Substitutions in a nanobody designed against the toxin YoeB

The target was the toxin YoeB from Candidatus Uhrbacteria bacterium.

Target sequence: MPPEILRITEKKHIIPYLEARQLMQQYEKVKAQLLSGDTFRTSFKELNPQNSGIWSFRINKQFRAHSIFNGNTLRVYKIDNHQ

Starting nanobody, numbered sequentially along the chain: QVQLQESGGGLVQPGGSLRLSCAASGSVSRILAMGWYRQAPGKQREQVATISSGGSTNYADSVKGRFTISRDNAKNTVYLQMNSLKPEDTAVYYCNAVIRVDGYYLERSWGQGTQVTVSS

Predicted complex (target, then binder):
């Protein structure tokens, strides 16, 4: 079980990247789902290899976020474009 | 700042019903979702039900079909209708809100909890 998510933060380039692609509304919705404990609808999962410490969640059908825990803070450091 | 006040907990026999209420006050326009969590003695806190400002709901598997979350926007209040209560539902029930704090930051705000005890 991952730590309970109490806060979500972003590396400085993440928000400009999302704004440029008009993804902020979808991203806010996904953050609210994660903070409400909904790991299923967001496809929140740890990436391979085992115990990588890297967690992925979907923003929409095309984009995923990659993140790392620091305690109960989930820090988003990369947006991945599924093509 | 958002304040949450729970009410409606109590003692009930198995098979009975309770309705929990959570009234939000303060900066209520910042609320994106509200919900109910519970914690039984010696167990981790678990999600019970959530409702977004857009009306989407989510339920833990253990309560589906028995519990219903609803919202009265005029009163800034969410409700948890709990039917067919079982001893396993005994816990402190906490109201929670996900709120927009500043720009794109979201945080969770918690109520003080209300005790629900299901016992013959």
């Amino acid at each position: 079980m991952p730590p309970e998510i109490l806060r979500i933060t972003e590396k400085k380039h993440i928000i400009p990247y999302l704004e440029a692609r008009q993804l902020m509304q979808q991203y806010e919705k996904v953050k609210a789902q994660l903070l409400s404990g909904d790991t299923f609808r967001t496809s929140f999962k740890e990436l391979n290899p085992q115990n990588s410490g890297i967690w992925s969640f979907r923003i929409n059908k095309q984009f995923r976020a990659h993140s790392i825990f620091n305690g109960n803070t989930l820090r988003v450091y990369k947006i991945d474009n599924h093509q | 700042q958002v304040q949450l006040q729970e009410s409606g907990g109590g003692l009930v026999q198995p098979g009975g019903s309770l309705r929990l209420s959570c009234a939000a006050s303060g900066s209520v326009s910042r609320i994106l979702a509200m919900g109910w969590y519970r914690q039984a003695p010696g167990k981790q806190r678990e999600q019970v039900a959530t409702i977004s400002s857009g009306g989407s709901t989510n339920y833990a598997d253990s309560v589906k079909g028995r519990f219903t979350i609803s919202r009265d926007n005029a009163k800034n209040t969410v409700y948890l209708q709990m039917n067919s209560l079982k001893p396993e539902d005994t816990a402190v029930y906490y109201c929670n809100a996900v709120i927009r704090v500043d720009g794109y930051y979201l945080e969770r705000s918690w109520g003080q909890g209300t005790q629900v005890t299901v016992s013959s």

All structures and changes in binding described here are computational predictions, not experimental observations.

The first step was Y105T in the nanobody's CDR3, where the tyrosine only grazed target I8 and K31. Computed binding went up, and this design became the parent. T105 packed against target R7. Binder L106 and R108 gained backbone hydrogen bonds to the backbone of target I8 and L6, and binder Y104 a hydrogen bond to target E19, while binder T57 lost its bond to target R41. Threonine favors extended conformations and probably helped CDR3 pair with the target's strand.

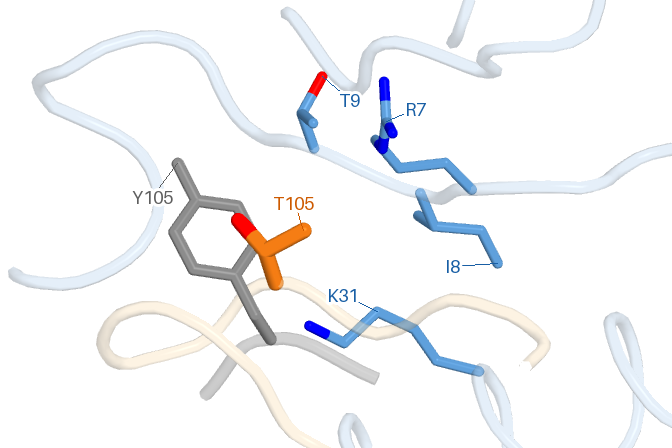
Y105T near target R7, I8, T9 and K31, with the old side chain gray, the new one orange and target residues blue. Dashes in these pictures mark polar contacts in a single prediction; the discussion ignores those that don't recur across predictions.

Next came G54D and N58L together in CDR2. The glycine had no stable contact, and the asparagine brushed target S36, G37 and D38. The pair was predicted to be strongly advantageous and was carried forward. L58 packed against D38, while D54 only grazed target K29. Better packing is a plausible reason, but neither substitution was tested alone.

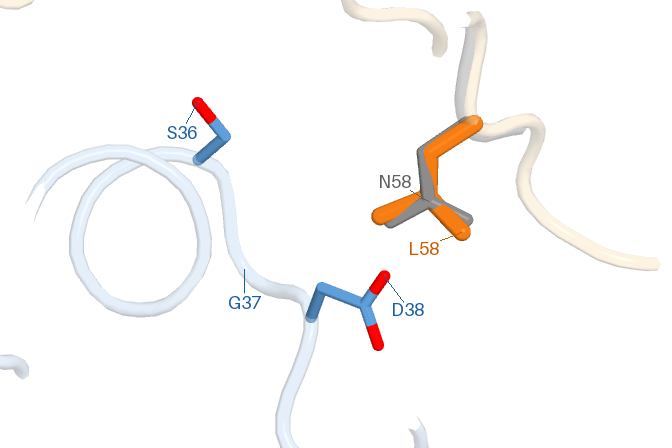
N58L with target S36, G37 and D38.

The third step combined A33P in CDR1 with T50P in CDR2. The alanine lightly touched target S36, and the threonine packed on that serine and hydrogen-bonded to its backbone. Computed binding fell sharply. P33 packed on target A32, but P50 lost its hold, and binder L32 and L58 no longer packed on target A32 and D38. Proline cannot donate a hydrogen bond, and either proline may have distorted the nanobody's backbone.

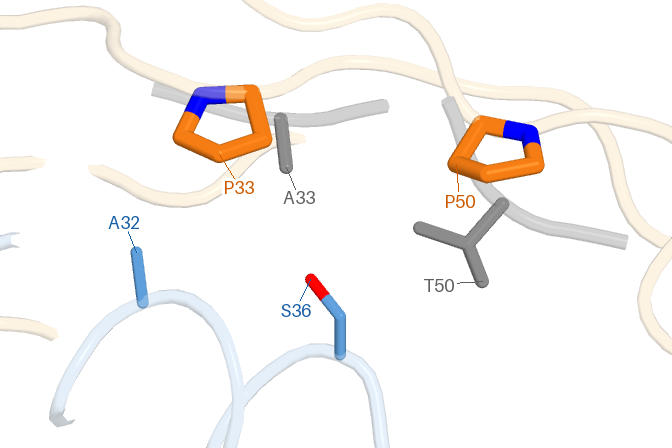
A33P and T50P with target A32 and S36.

L32Y in CDR1 was then paired with L58I. Binder L32 had packed on target E28 and A32, and L58 on target D38. The combination was predicted to be deleterious. Y32 kept the A32 contact and hydrogen-bonded to E28, but I58 had no lasting contact. Binder R45 also lost its salt bridge to target E4, and binder R108 its bond to the backbone of target I5. The new hydrogen bond apparently could not offset these losses, which cannot be assigned to either substitution.

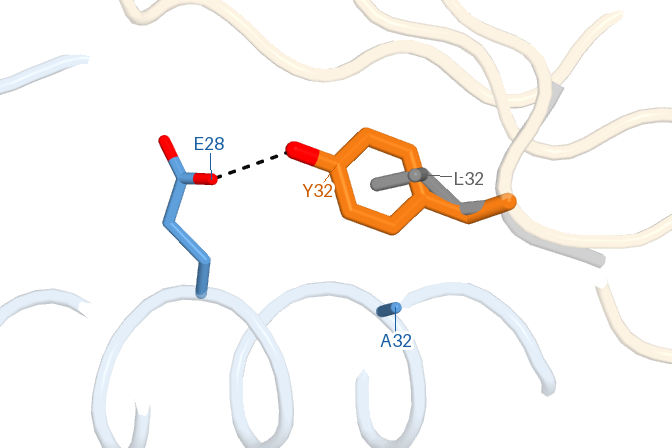
L32Y with target E28 and A32.

D54R reversed the charge of a CDR2 residue that just reached target K29. The change was predicted to be neutral, and the parent stayed. R54 merely skimmed target Q25. Charge seemed to matter little here, which suggests, without proving it, that L58 supplied the earlier gain.

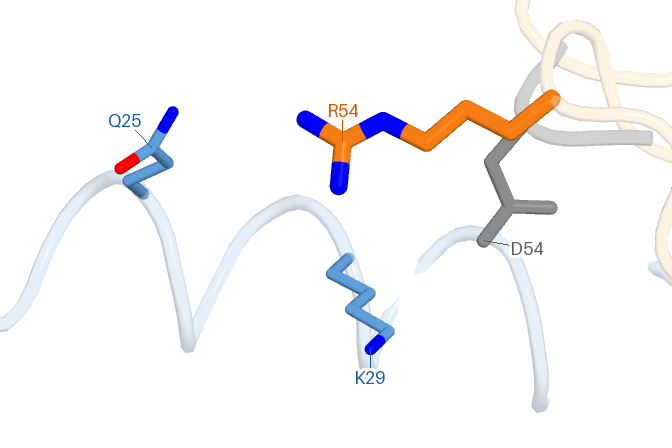
D54R with target Q25 and K29.

The sixth step was L106R. This CDR3 leucine packed on K31, A32 and L35 of a target helix, while its backbone paired with target I8. The substitution was predicted to be severely damaging. No reliable pose emerged, so the new contacts are unknown. A positive charge probably suited neither the nonpolar patch nor the adjacent lysine.

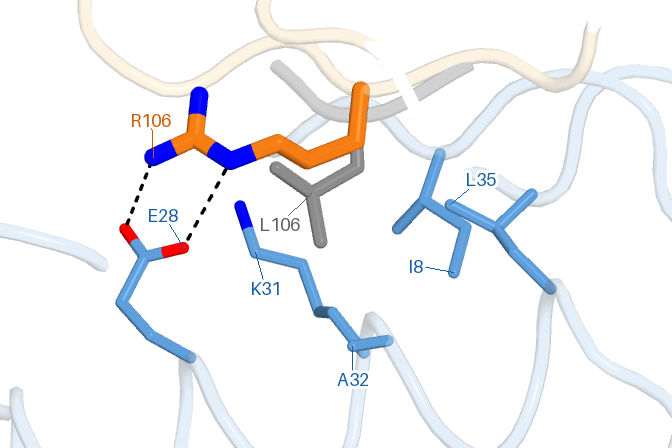
L106R with target I8, E28, K31, A32 and L35.

V98L enlarged a CDR3 side chain that rested on target A32 and L35. Computed binding dropped steeply, and the complex could not be modelled with confidence. Leucine is also hydrophobic, so the likely difficulty was its size or shape.

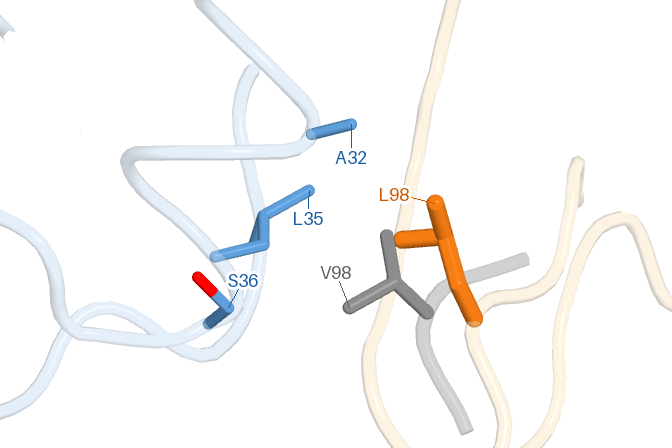
V98L with target A32, L35 and S36.

R108L replaced a well-connected CDR3 arginine. It formed a salt bridge with target E4, hydrogen-bonded to the backbone of target I5, paired backbone to backbone with target L6 and packed on target L35. The substitution was predicted to be beneficial and entered the parent. L108 gave up the polar side-chain contacts, kept the backbone pairing and packed on both L6 and L35. Covering these leucines was apparently worth more than a salt bridge that probably had to compete with water.

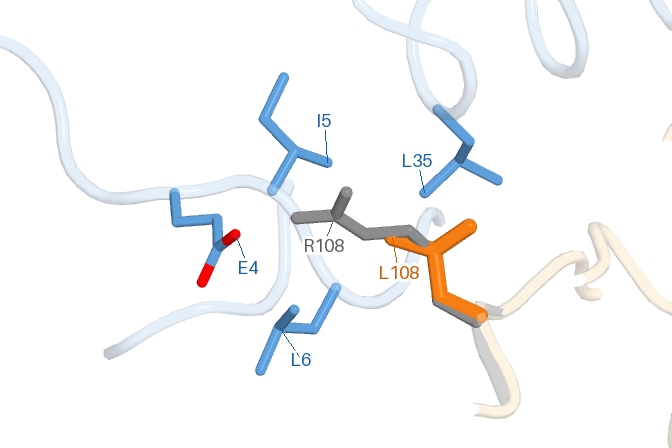
R108L with target E4, I5, L6 and L35.

Y104R came next, also in CDR3. The tyrosine packed on target I15 and M24 and hydrogen-bonded to target E19, and its backbone bonded to target K31. Computed binding went down. R104 kept the packing partners and the backbone bond, and made a salt bridge with E19, so the contacts alone do not explain the decline. An aromatic ring may cover I15 and M24 better than a flexible, charged chain.

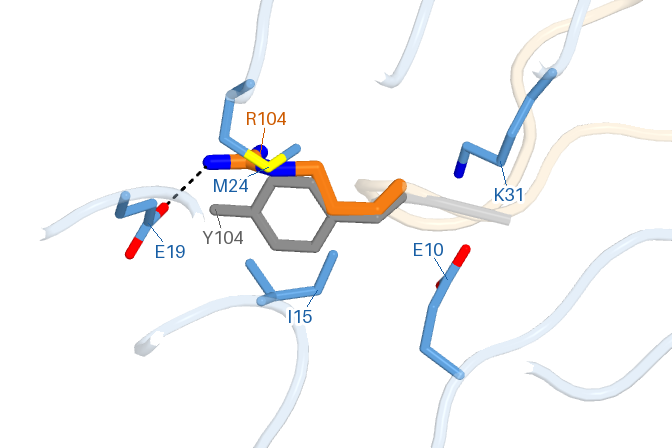
Y104R with target E10, I15, E19, M24 and K31.

The tenth step joined T105I and L106G. The threonine lay against target R7, while the leucine paired with target I8 and covered K31, A32 and L35. This was predicted to be highly deleterious, and the nanobody could not be placed reliably. Glycine would remove the packing and loosen the backbone, although the isoleucine may have contributed too.

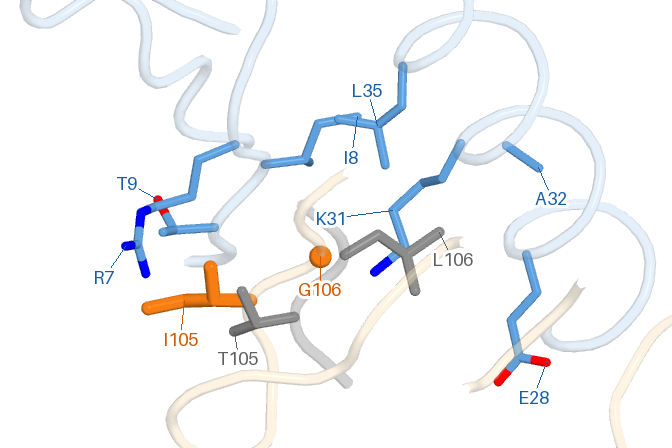
T105I and L106G with target R7, I8, T9, E28, K31, A32 and L35.

V98I returned to the valine that sat on target A32 and L35. Computed binding went down a long way. I98 still packed on both residues, so no lost contact accounts for this. Together with V98L, the result suggests a site with no room for an extra carbon.

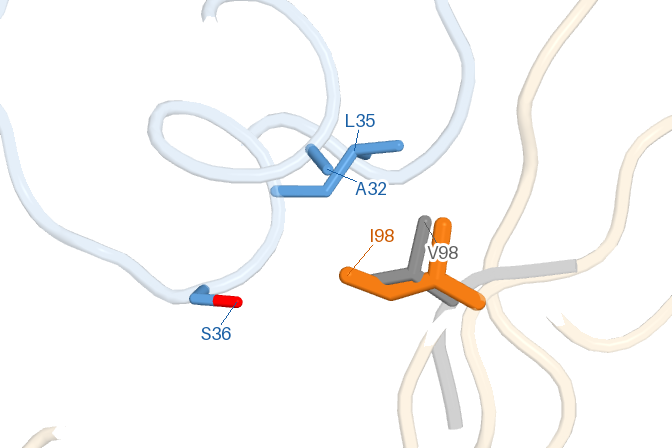
V98I with target A32, L35 and S36.

D102E lengthened an acidic CDR3 residue that had no persistent contact with the target. It was predicted to be tolerated, without a gain, and was not kept. E102 was likewise unengaged, presumably facing solvent.

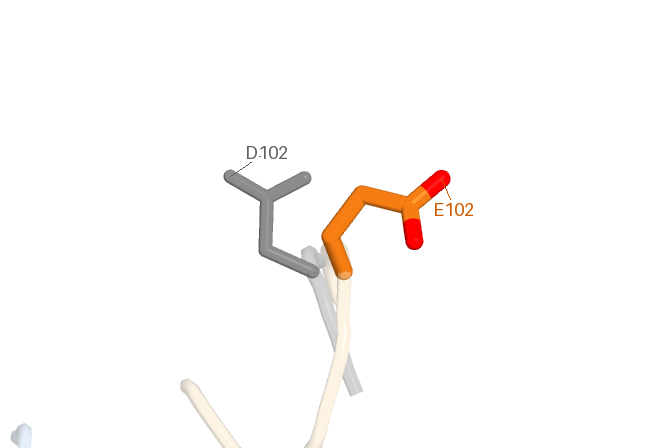
D102E, with no target residue close enough to be drawn.

S53N altered a CDR2 serine that also stood clear of the target. Computed binding was essentially unchanged, and the serine stayed. N53 found no partner, as might be expected for a polar exchange outside the interface.

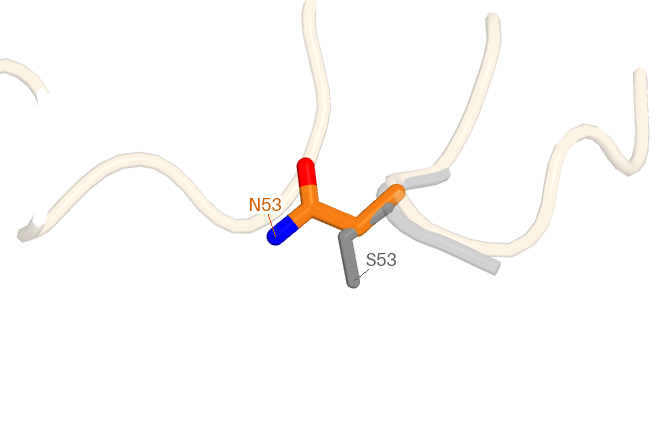
S53N, with no target residue near enough to be shown.

L106F put an aromatic ring in place of the leucine on target K31, A32 and L35. The predicted effect was neutral, and the parent was retained. F106 preserved that packing and the backbone pairing with target I8. It also reached target E28, while binder L32 lost its packing there, so the ring may simply have taken over that contact.

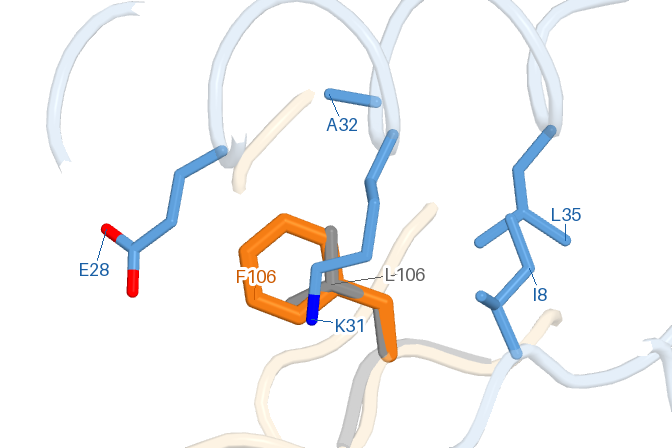
L106F with target I8, E28, K31, A32 and L35.

The fifteenth step, L108E, changed the leucine that paired with the backbone of target L6 and packed on L6 and L35. It was predicted to be very damaging, and no dependable pose was found. A carboxylate would be costly to bury against leucines and might be repelled by target E4, with which the original arginine had formed a salt bridge.

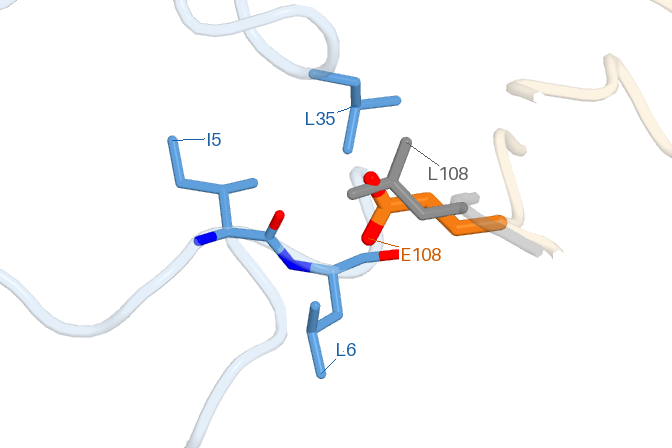
L108E, laid onto the parent's pose, with target I5, L6 and L35.

A33D placed an acid in CDR1, where the alanine made glancing contact with target S36. Computed binding declined. D33 only brushed target A32 and S36, although binder Y37 gained a hydrogen bond to the S36 backbone. The contacts give no clear cause, but the aspartate may have been partly shielded from water without a compensating partner.

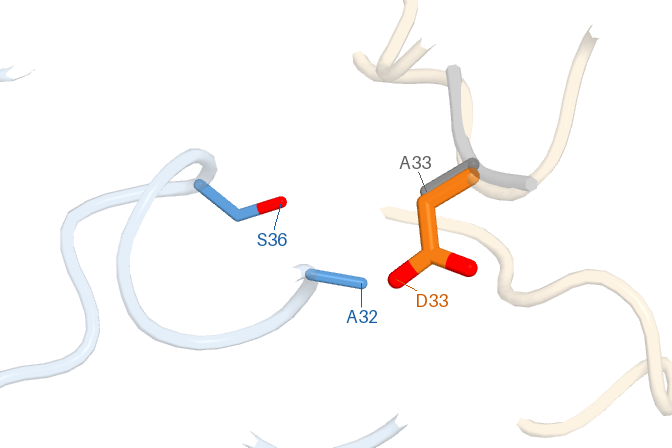
A33D with target A32 and S36.

R100A truncated the CDR3 arginine that formed a salt bridge with target E28. The substitution was predicted to be strongly deleterious. A100 had no stable contact with the target, suggesting that this ion pair, unlike the one given up at position 108, was an important anchor.

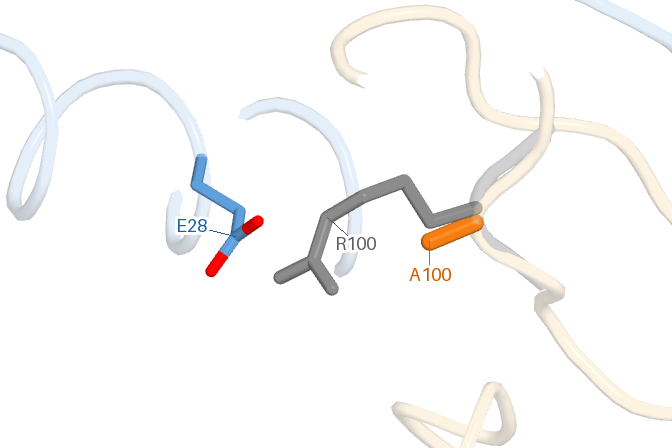
R100A with target E28.

The best design overall was the parent established by R108L, which carried Y105T, G54D, N58L and R108L. Its computed binding was far better than that of the starting nanobody, and its interface was predicted with confidence.

Final sequence: QVQLQESGGGLVQPGGSLRLSCAASGSVSRILAMGWYRQAPGKQREQVATISSDGSTLYADSVKGRFTISRDNAKNTVYLQMNSLKPEDTAVYYCNAVIRVDGYTLELSWGQGTQVTVSS

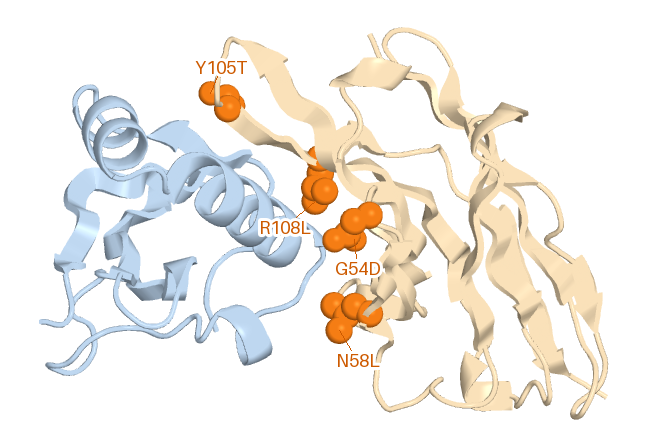
The final complex, with the target pale blue, the binder pale orange and side chains that differ from the start as orange spheres.

Against this target, the predictions favor a CDR3 that pairs its backbone with target L6 and I8 while covering the helix face at K31, A32 and L35. On the binder, that means valine at 98, threonine at 105, leucine or phenylalanine at 106, and leucine at 108. They also favor arginine at 100 to meet target E28, and tyrosine at 104 to pack on target I15 and M24 and bond to E19. Binder L32, T50 and L58 extend the interface over target A32, S36 and D38, though each was changed only as part of a pair. Positions 53, 54 and 102 appeared indifferent to the polar exchanges tried.

The predictions argue against enlarging binder V98, removing R100, putting a charge at 106 or an acid at 33 or 108, and introducing prolines at 33 and 50 together. A salt bridge was no guarantee of better computed binding: at 104 and 108, where the target offers nonpolar surface, an uncharged side chain that packed well was preferred to arginine.